Scientist: The target is small ribosomal subunit protein uS17 from Anaeromyxobacter sp.: MERGNRKSRIGVVVSNKMAKTVVVKVERRVADPKYGKIVKRAEKYKAHDENNACQIGDKVRIVETRPMSKDKRWRIAETLEKAEV

The starting antibody Fv, numbered sequentially along each chain, is: VH: EVQLQESGPSLVKPSQTLSLTCSVTGDSVTRGWWSWIRKFPGNKLEYMGYIDSGGDTDYHPSLKSRISITRDTSKNQHYLQLSSVTTEDTATYYCANLFRHYWGEGTLVTVSA VL: DIVLTQSPATLSVTPGDSVSLSCRASQSVESFLHWYQQKSHESPRLLIKYASESVSGIPSRFSGSGSGTDFTLSINSVETEDFGMYFCQQDSYLPATFGGGTKLEIK

Computed backbone of the complex, before any changes:
């Protein structure tokens, strides 16, 4: 089965209300095309969490996968930092 | 603290299968992504492949026909098998979790007649 | 695969010199670039993660900079224990890839 290069990203879990699915917020720093300043942009992704192990606030690594459902193309690869609150 | 330790034979004959074990302590092999990397003479590092938390594998295309990575969750170990070895497979082999930056101590495997 | 090109291949210095090691990626890896030191017969030691983040237990003379495609590891006032191999590694795209290394040796 042939795949292109799969992206890996880091974000923070912002929702874990769904079974085996979390929402991860990924921030990026990009130049504002109008003014050239560095600004933050954020995107949210649904990611598969097979063990329902993620908590809101966890810092996680996500990796692109083949679509698991209409909205889920990512998987939790690692929990990098656990939430302290 | 997570620790990884490679084990297996240090000498393998050409055409045979190289088999190595990675023993993991301080974490479960069912959590995260566990990988194999090798370092050739001349200091070139090659990422070989991984086994993920669900047990699925992904291999570097150059090795896909010869490599197998498996695990035994009851022993908390994962394994590398590399078939049909040649002298060009002589290298130091490491098991690792690259996303968390953990490396084993490495084991030298020499392929020689 | 993302190609990481390290330069120079070898860098000969006297202890006390300050040096910079270069790593260039074939396409943007954002900040997903990590630096390792490897001495003979040892496993790689993480020096800098995510381009510029410090790692606990690593001397402050090691620092990293860059983003996108161009990255630099800087060593202020090289010490005798710093001689060895230095690798960059990216994990912005899978499979993860490594640079060819820079050998830091005594002049």
């Amino acid at each position: 089965m042939e795949r292109g290069n799969r992206k890996s990203r880091i974000g923070v879990v912002v929702s874990n209300k769904m079974a085996k699915t979390v929402v991860v917020k990924v921030e990026r720093r990009v130049a504002d095309p109008k003014y050239g300043k560095i600004v933050k942009r954020a995107e949210k992704y649904k990611a598969h969490d097979e063990n329902n192990a993620c908590q809101i606030g966890d810092k996680v690594r996500i990796v692109e996968t083949r679509p698991m459902s209409k909205d889920k193309r990512w998987r939790i690869a690692e929990t990098l930092e656990k939430a302290e609150v | 603290e997570v620790q990884l330790q490679e084990s297996g034979p240090s000498l393998v004959k050409p055409s045979q299968t190289l088999s190595l074990t990675c023993s993991v302590t301080g974490d479960s092999v069912t959590r995260g992504w566990w990988s194999w990397i090798r370092k050739f003479p001349g200091n070139k590092l090659e990422y070989m492949g991984y086994i993920d938390s669900g047990g699925d594998t992904d291999y570097h295309p150059s090795l896909k026909s010869r490599i197998s990575i498996t695990r035994d969750t009851s022993k908390n170990q994962h394994y590398l098998q590399l078939s049909s070895v040649t002298t060009e497979d002589t290298a130091t082999y490491y098991c690792a979790n690259l996303f968390r930056h953990y490396w084993g101590e490495g084991t030298l495997v020499t392929v020689s007649a | 695969d993302i190609v990481l090109t390290q330069s120079p291949a070898t860098l000969s210095v006297t202890p006390g010199d300050s040096v910079s090691l270069s790593c260039r990626a074939s396409q943007s890896v954002e900040s997903f670039l990590h630096w390792y030191q490897q001495k003979s017969h040892e496993s790689p030691r993480l020096l800098i993660k995510y381009a510029s983040e410090s790692v606990s237990g690593i001397p402050s003379r090691f620092s990293g900079s860059g983003s996108g495609t161009d990255f630099t590891l800087s060593i202020n006032s090289v010490e005798t224990e710093d001689f060895g191999m230095y690798f960059c590694q990216q994990d912005s795209y899978l499979p993860a890839t490594f640079g060819g290394g820079t050998k830091l040796e005594i002049k």

What is the site like?

Colleague: It is rich in arginine, spanning target strand residues K7 to I10, R61, V63 and R75 to L80, plus loop residues such as R3 and R6. None of these binders has been made or assayed, so structures and binding effects are all predictions.

Scientist: The first trial is heavy N97S, in CDR-H3, where the asparagine hydrogen-bonds to target E78. What happens?

Colleague: It is predicted to be neutral, so the start remains the incumbent. Serine makes no lasting contact, suggesting that this bond is dispensable.

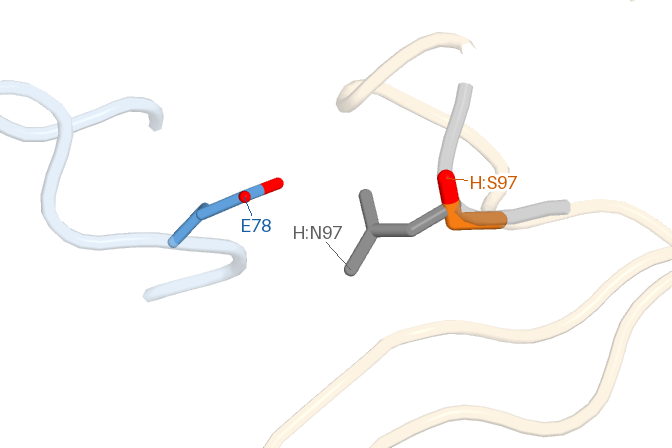
Heavy N97S near target E78, with the old side chain gray, the new one orange and the target blue. In every panel, a dashed line is a polar contact in that particular model; the text follows the consensus of the predictions, so the two can differ.

Scientist: And heavy Y50Q, in CDR-H2? The tyrosine hydrogen-bonds to target R6.

Colleague: It ranks about level and is not kept. Glutamine finds no steady partner, so that bond probably contributes little too.

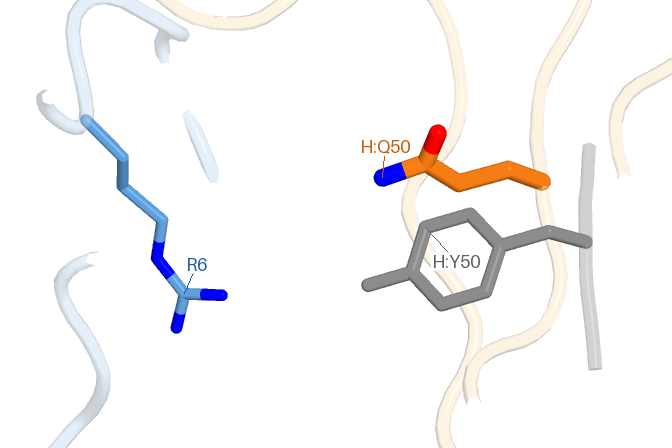
Heavy Y50Q near target R6.

Scientist: Light Y93, in CDR-L3, rests against target N5 and K7. What about Y93G?

Colleague: It scores below the incumbent, with no reliable docking. Glycine may both remove useful packing and loosen the loop.

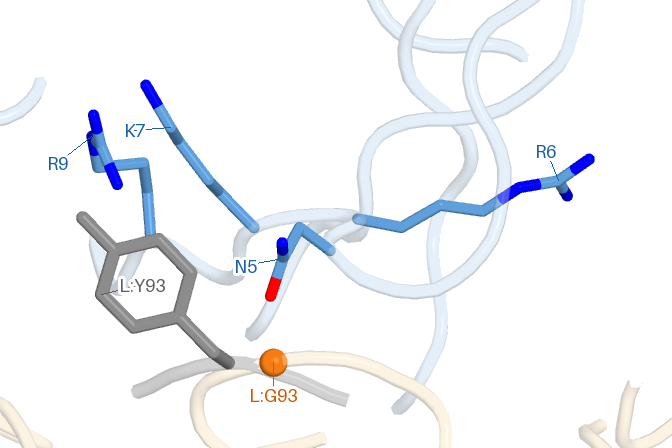
Light Y93G near target N5, R6, K7 and R9.

Scientist: Heavy F99 lies against target R61, V63, A77 and E78. How does F99Y fare?

Colleague: It ranks worse. Tyrosine touches the same residues, but light D91 and S92 lose hydrogen bonds to target S8 and R9. The added hydroxyl may disturb the neighboring light chain's fit.

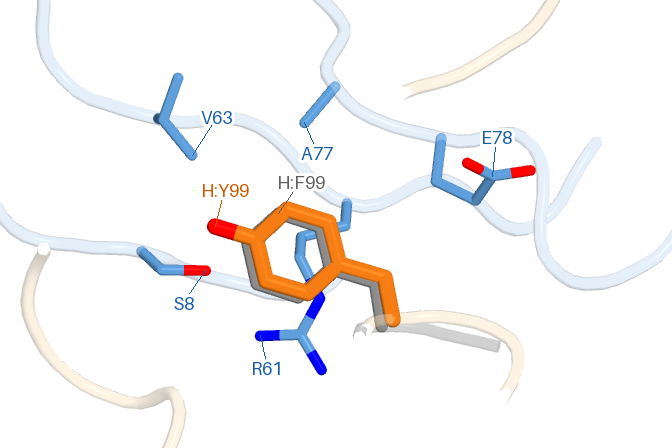
Heavy F99Y near target R61, V63, A77 and E78.

Scientist: Now heavy W33S and F99M with light Y93W. W33, in CDR-H1, covers target V63 and A77 and bonds to E78 through its backbone; the others make the contacts just described.

Colleague: The set is predicted to be strongly deleterious, and no trustworthy pose emerges. Stripping aromatic rings from the V63 patch could be responsible, though no swap is isolated.

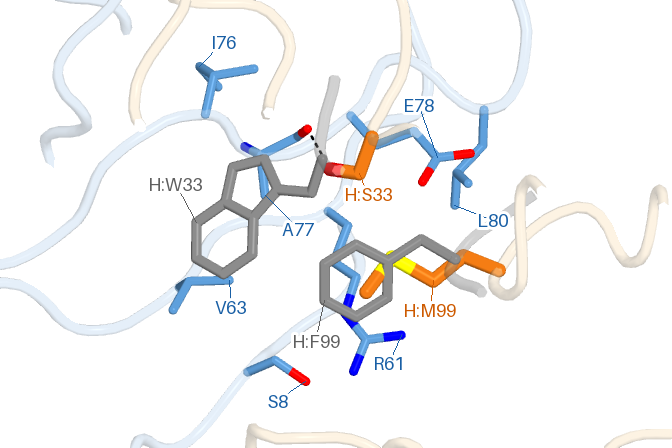
Heavy W33S and F99M near target R61, V63, A77 and E78.

Scientist: What about light D91Y, S92L and L94Q? D91 forms a salt bridge with target R61, S92 hydrogen-bonds to S8 and R9, and L94 contacts V63 and pairs backbones with R6.

Colleague: They rank far worse, leaving the placement uncertain. Losing the acid and crowding a loop that hugs the target's backbone are both plausible causes.

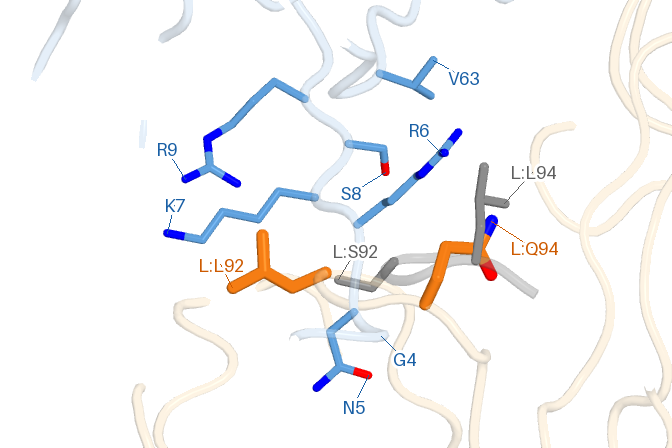
Light S92L and L94Q near target R6, S8, R9 and V63.

Scientist: Next are heavy S53D and F99E with light Y50F. S53 has no steady partner, F99 covers target V63, and light Y50 touches I10 and hydrogen-bonds to R61.

Colleague: This is expected to be a much weaker binder, with no dependable pose. One suspect is placing an acid against nonpolar V63 and acidic E78; another is losing the hydroxyl that reaches R61.

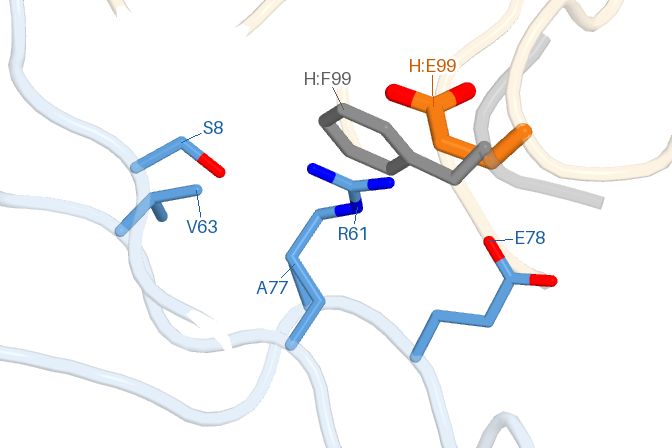
Heavy F99E near target R61, V63, A77 and E78.

Scientist: And light D91Q with S92W, at the positions holding target S8, R9 and R61?

Colleague: They score far below the incumbent, again without convincing docking. Glutamine cannot form the salt bridge and tryptophan may be too bulky, but their effects are inseparable here.

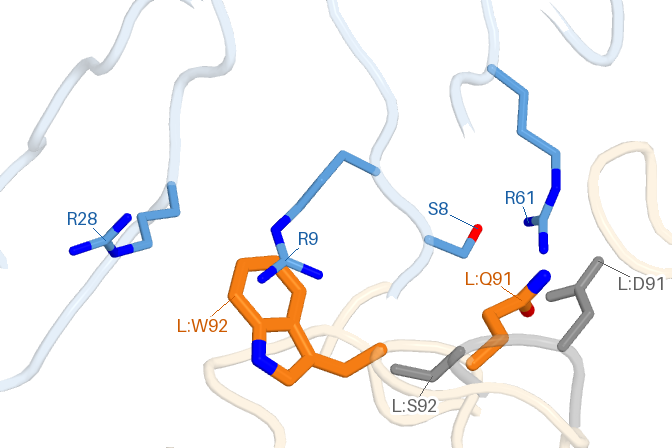
Light D91Q and S92W near target S8, R9 and R61.

Scientist: Heavy D58, in CDR-H2, forms salt bridges with target R3 and R6. What does D58V do?

Colleague: It is predicted to stabilize the complex and becomes the incumbent. Valine leans on R6 and the pose shifts, bringing heavy W33 against target R75 and light F32 against S8. Several hydrogen bonds go along with the salt bridges, so the contacts don't readily explain the gain.

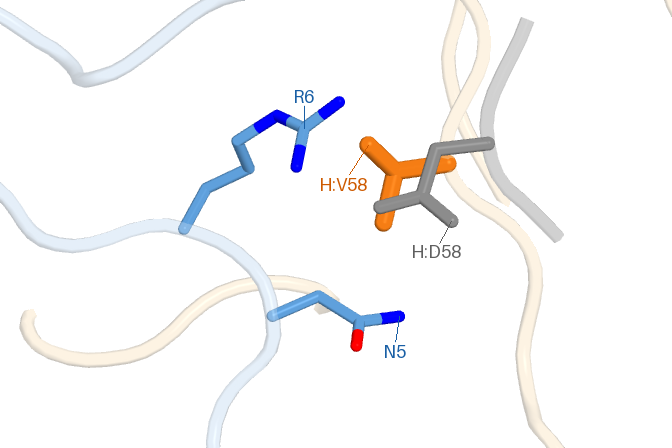
Heavy D58V near target N5 and R6, with the old binder laid onto the new pose.

Scientist: Then light F32L and L94G? F32, in CDR-L1, spans target S8, R9, I10 and R61, while L94 touches R6 and V63.

Colleague: The pair is predicted to destabilize the complex. Leucine reaches only I10 and R61, and glycine retains just the backbone bond to R6. Reduced packing is the likely cost.

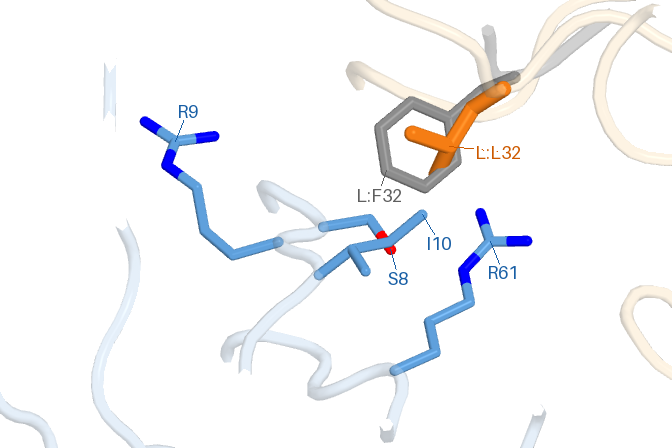
Light F32L near target S8, R9, I10 and R61.

Scientist: What about light Y93S and L94N, which currently contact target K7, and R6 and V63, respectively?

Colleague: They rank worse. Both new residues merely graze the target, and the loop's backbone bonds to R6 and S8 disappear. Small polar side chains seem to hold it poorly.

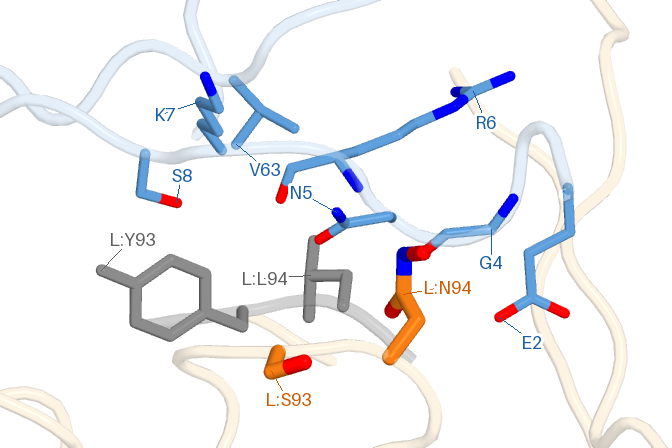
Light Y93S and L94N near target N5, R6, K7 and S8.

Scientist: And light L94M alone, at that same spot by target R6 and V63?

Colleague: It is predicted to be neutral and is not kept. Methionine gives up V63 but preserves both packing and backbone bonding with R6, which may matter more.

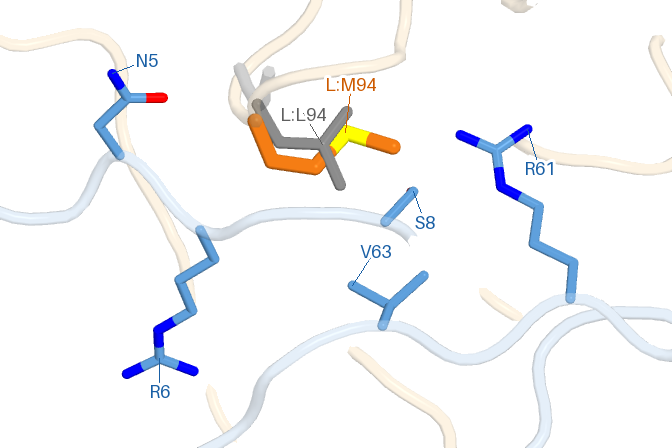
Light L94M near target R6 and V63.

Scientist: Now heavy W33F and D56Y with light F32Y. W33 touches target V63, R75 and A77, D56 forms a salt bridge with R66, and F32 spans S8 to I10 and R61.

Colleague: Together they are predicted to be beneficial and give the new incumbent. Heavy F33 keeps V63 and A77 and bonds to E78 through its backbone, heavy Y56 lies against R75, and light Y32 adds a hydrogen bond to I10's backbone. Aromatic rings suit arginine's flat face, but no single swap can take the credit.

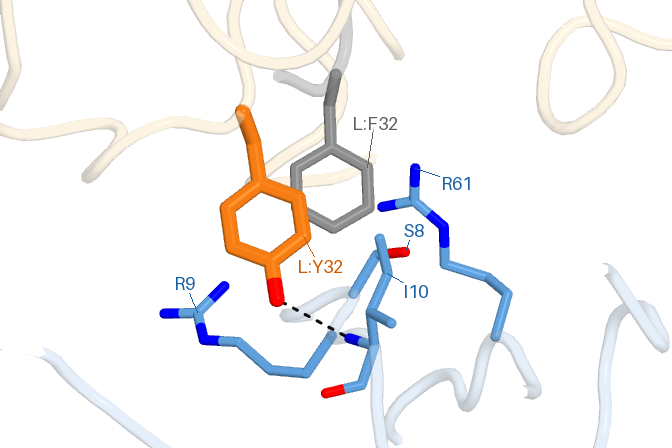
Light F32Y near target R9, I10 and R61.

Scientist: How about light S92N and Y93F? S92 bonds to target S8 and R9, and Y93 meets N5 and K7.

Colleague: They score below the incumbent. N92 loses the backbone bond to R9, F93 loses N5, and light D91 drops its backbone bond to R61. This loop appears sensitive even to conservative swaps.

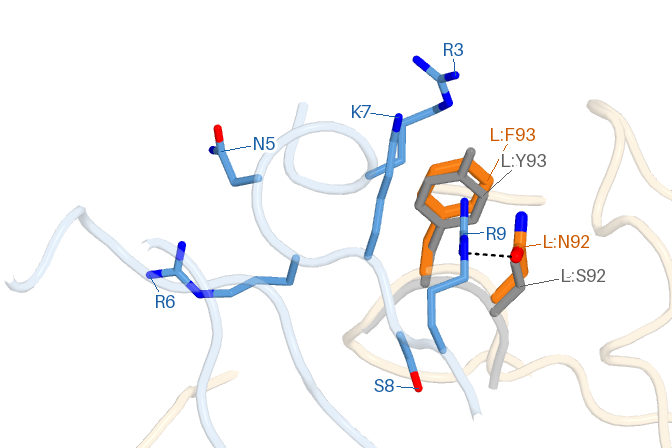
Light S92N and Y93F near target N5, K7, S8 and R9.

Scientist: And heavy F33D with F99L? Both rings cover target V63 and A77, and F99 also reaches S8, R61 and E78.

Colleague: That is expected to be a weaker binder. D33 gains a salt bridge with R75, but L99 touches only R61. The new charge pair apparently cannot repay the lost packing.

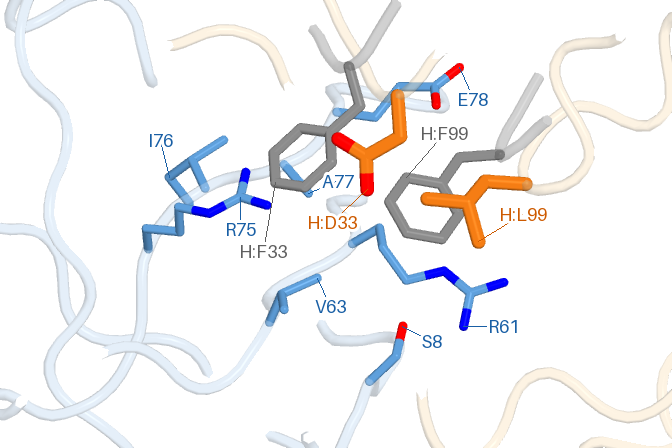
Heavy F33D and F99L near target R61, V63, R75 and A77.

Scientist: What about heavy V58D and R100Q? V58 now has no steady partner, while R100 forms a salt bridge with target E78.

Colleague: The pair ranks better and is kept. D58 regains its salt bridges with R3 and R6, and Q100 settles against L80. Less positive charge may suit this basic target. Since valine earlier ranked above aspartate, either position 58 depends on context or Q100 supplies the gain.

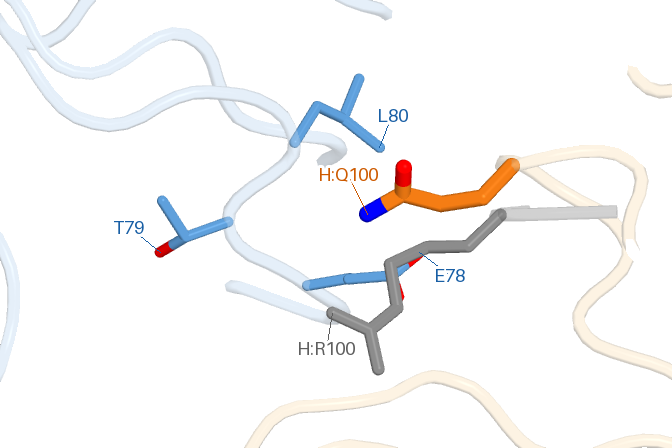
Heavy R100Q near target E78, T79 and L80.

Scientist: Which design is best overall?

Colleague: That one, which ranks far above the start and has a confidently modelled interface. It carries heavy W33F, D56Y and R100Q and light F32Y: VH: EVQLQESGPSLVKPSQTLSLTCSVTGDSVTRGFWSWIRKFPGNKLEYMGYIDSGGYTDYHPSLKSRISITRDTSKNQHYLQLSSVTTEDTATYYCANLFQHYWGEGTLVTVSA VL: DIVLTQSPATLSVTPGDSVSLSCRASQSVESYLHWYQQKSHESPRLLIKYASESVSGIPSRFSGSGSGTDFTLSINSVETEDFGMYFCQQDSYLPATFGGGTKLEIK

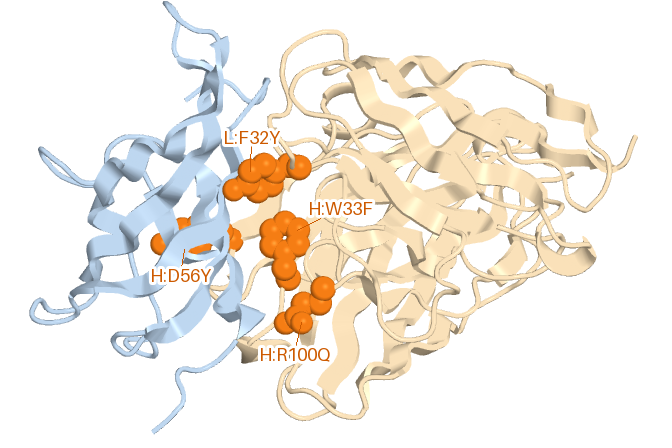
The final complex, with the target pale blue, the binder pale orange and side chains differing from the start as orange spheres.

Scientist: So what does this target want?

Colleague: The predictions favor keeping light CDR-L3 against target N5 to R9, with acidic D91 for R61, small S92, tyrosine at 93, and leucine or methionine at 94. They favor aromatics at light 32, over I10 and R61, and at heavy 33 and 56, by A77 and R75, along with phenylalanine at heavy 99 and glutamine at heavy 100, though much of this evidence comes from combined swaps. Heavy 50 and 97 appear tolerant, and heavy 58 remains ambiguous. They disfavor tyrosine at heavy 99, glycine at light 93, combinations that crowd or strip CDR-L3, and trading the aromatic rings at heavy 33 and 99 for acids merely because the site is rich in arginine.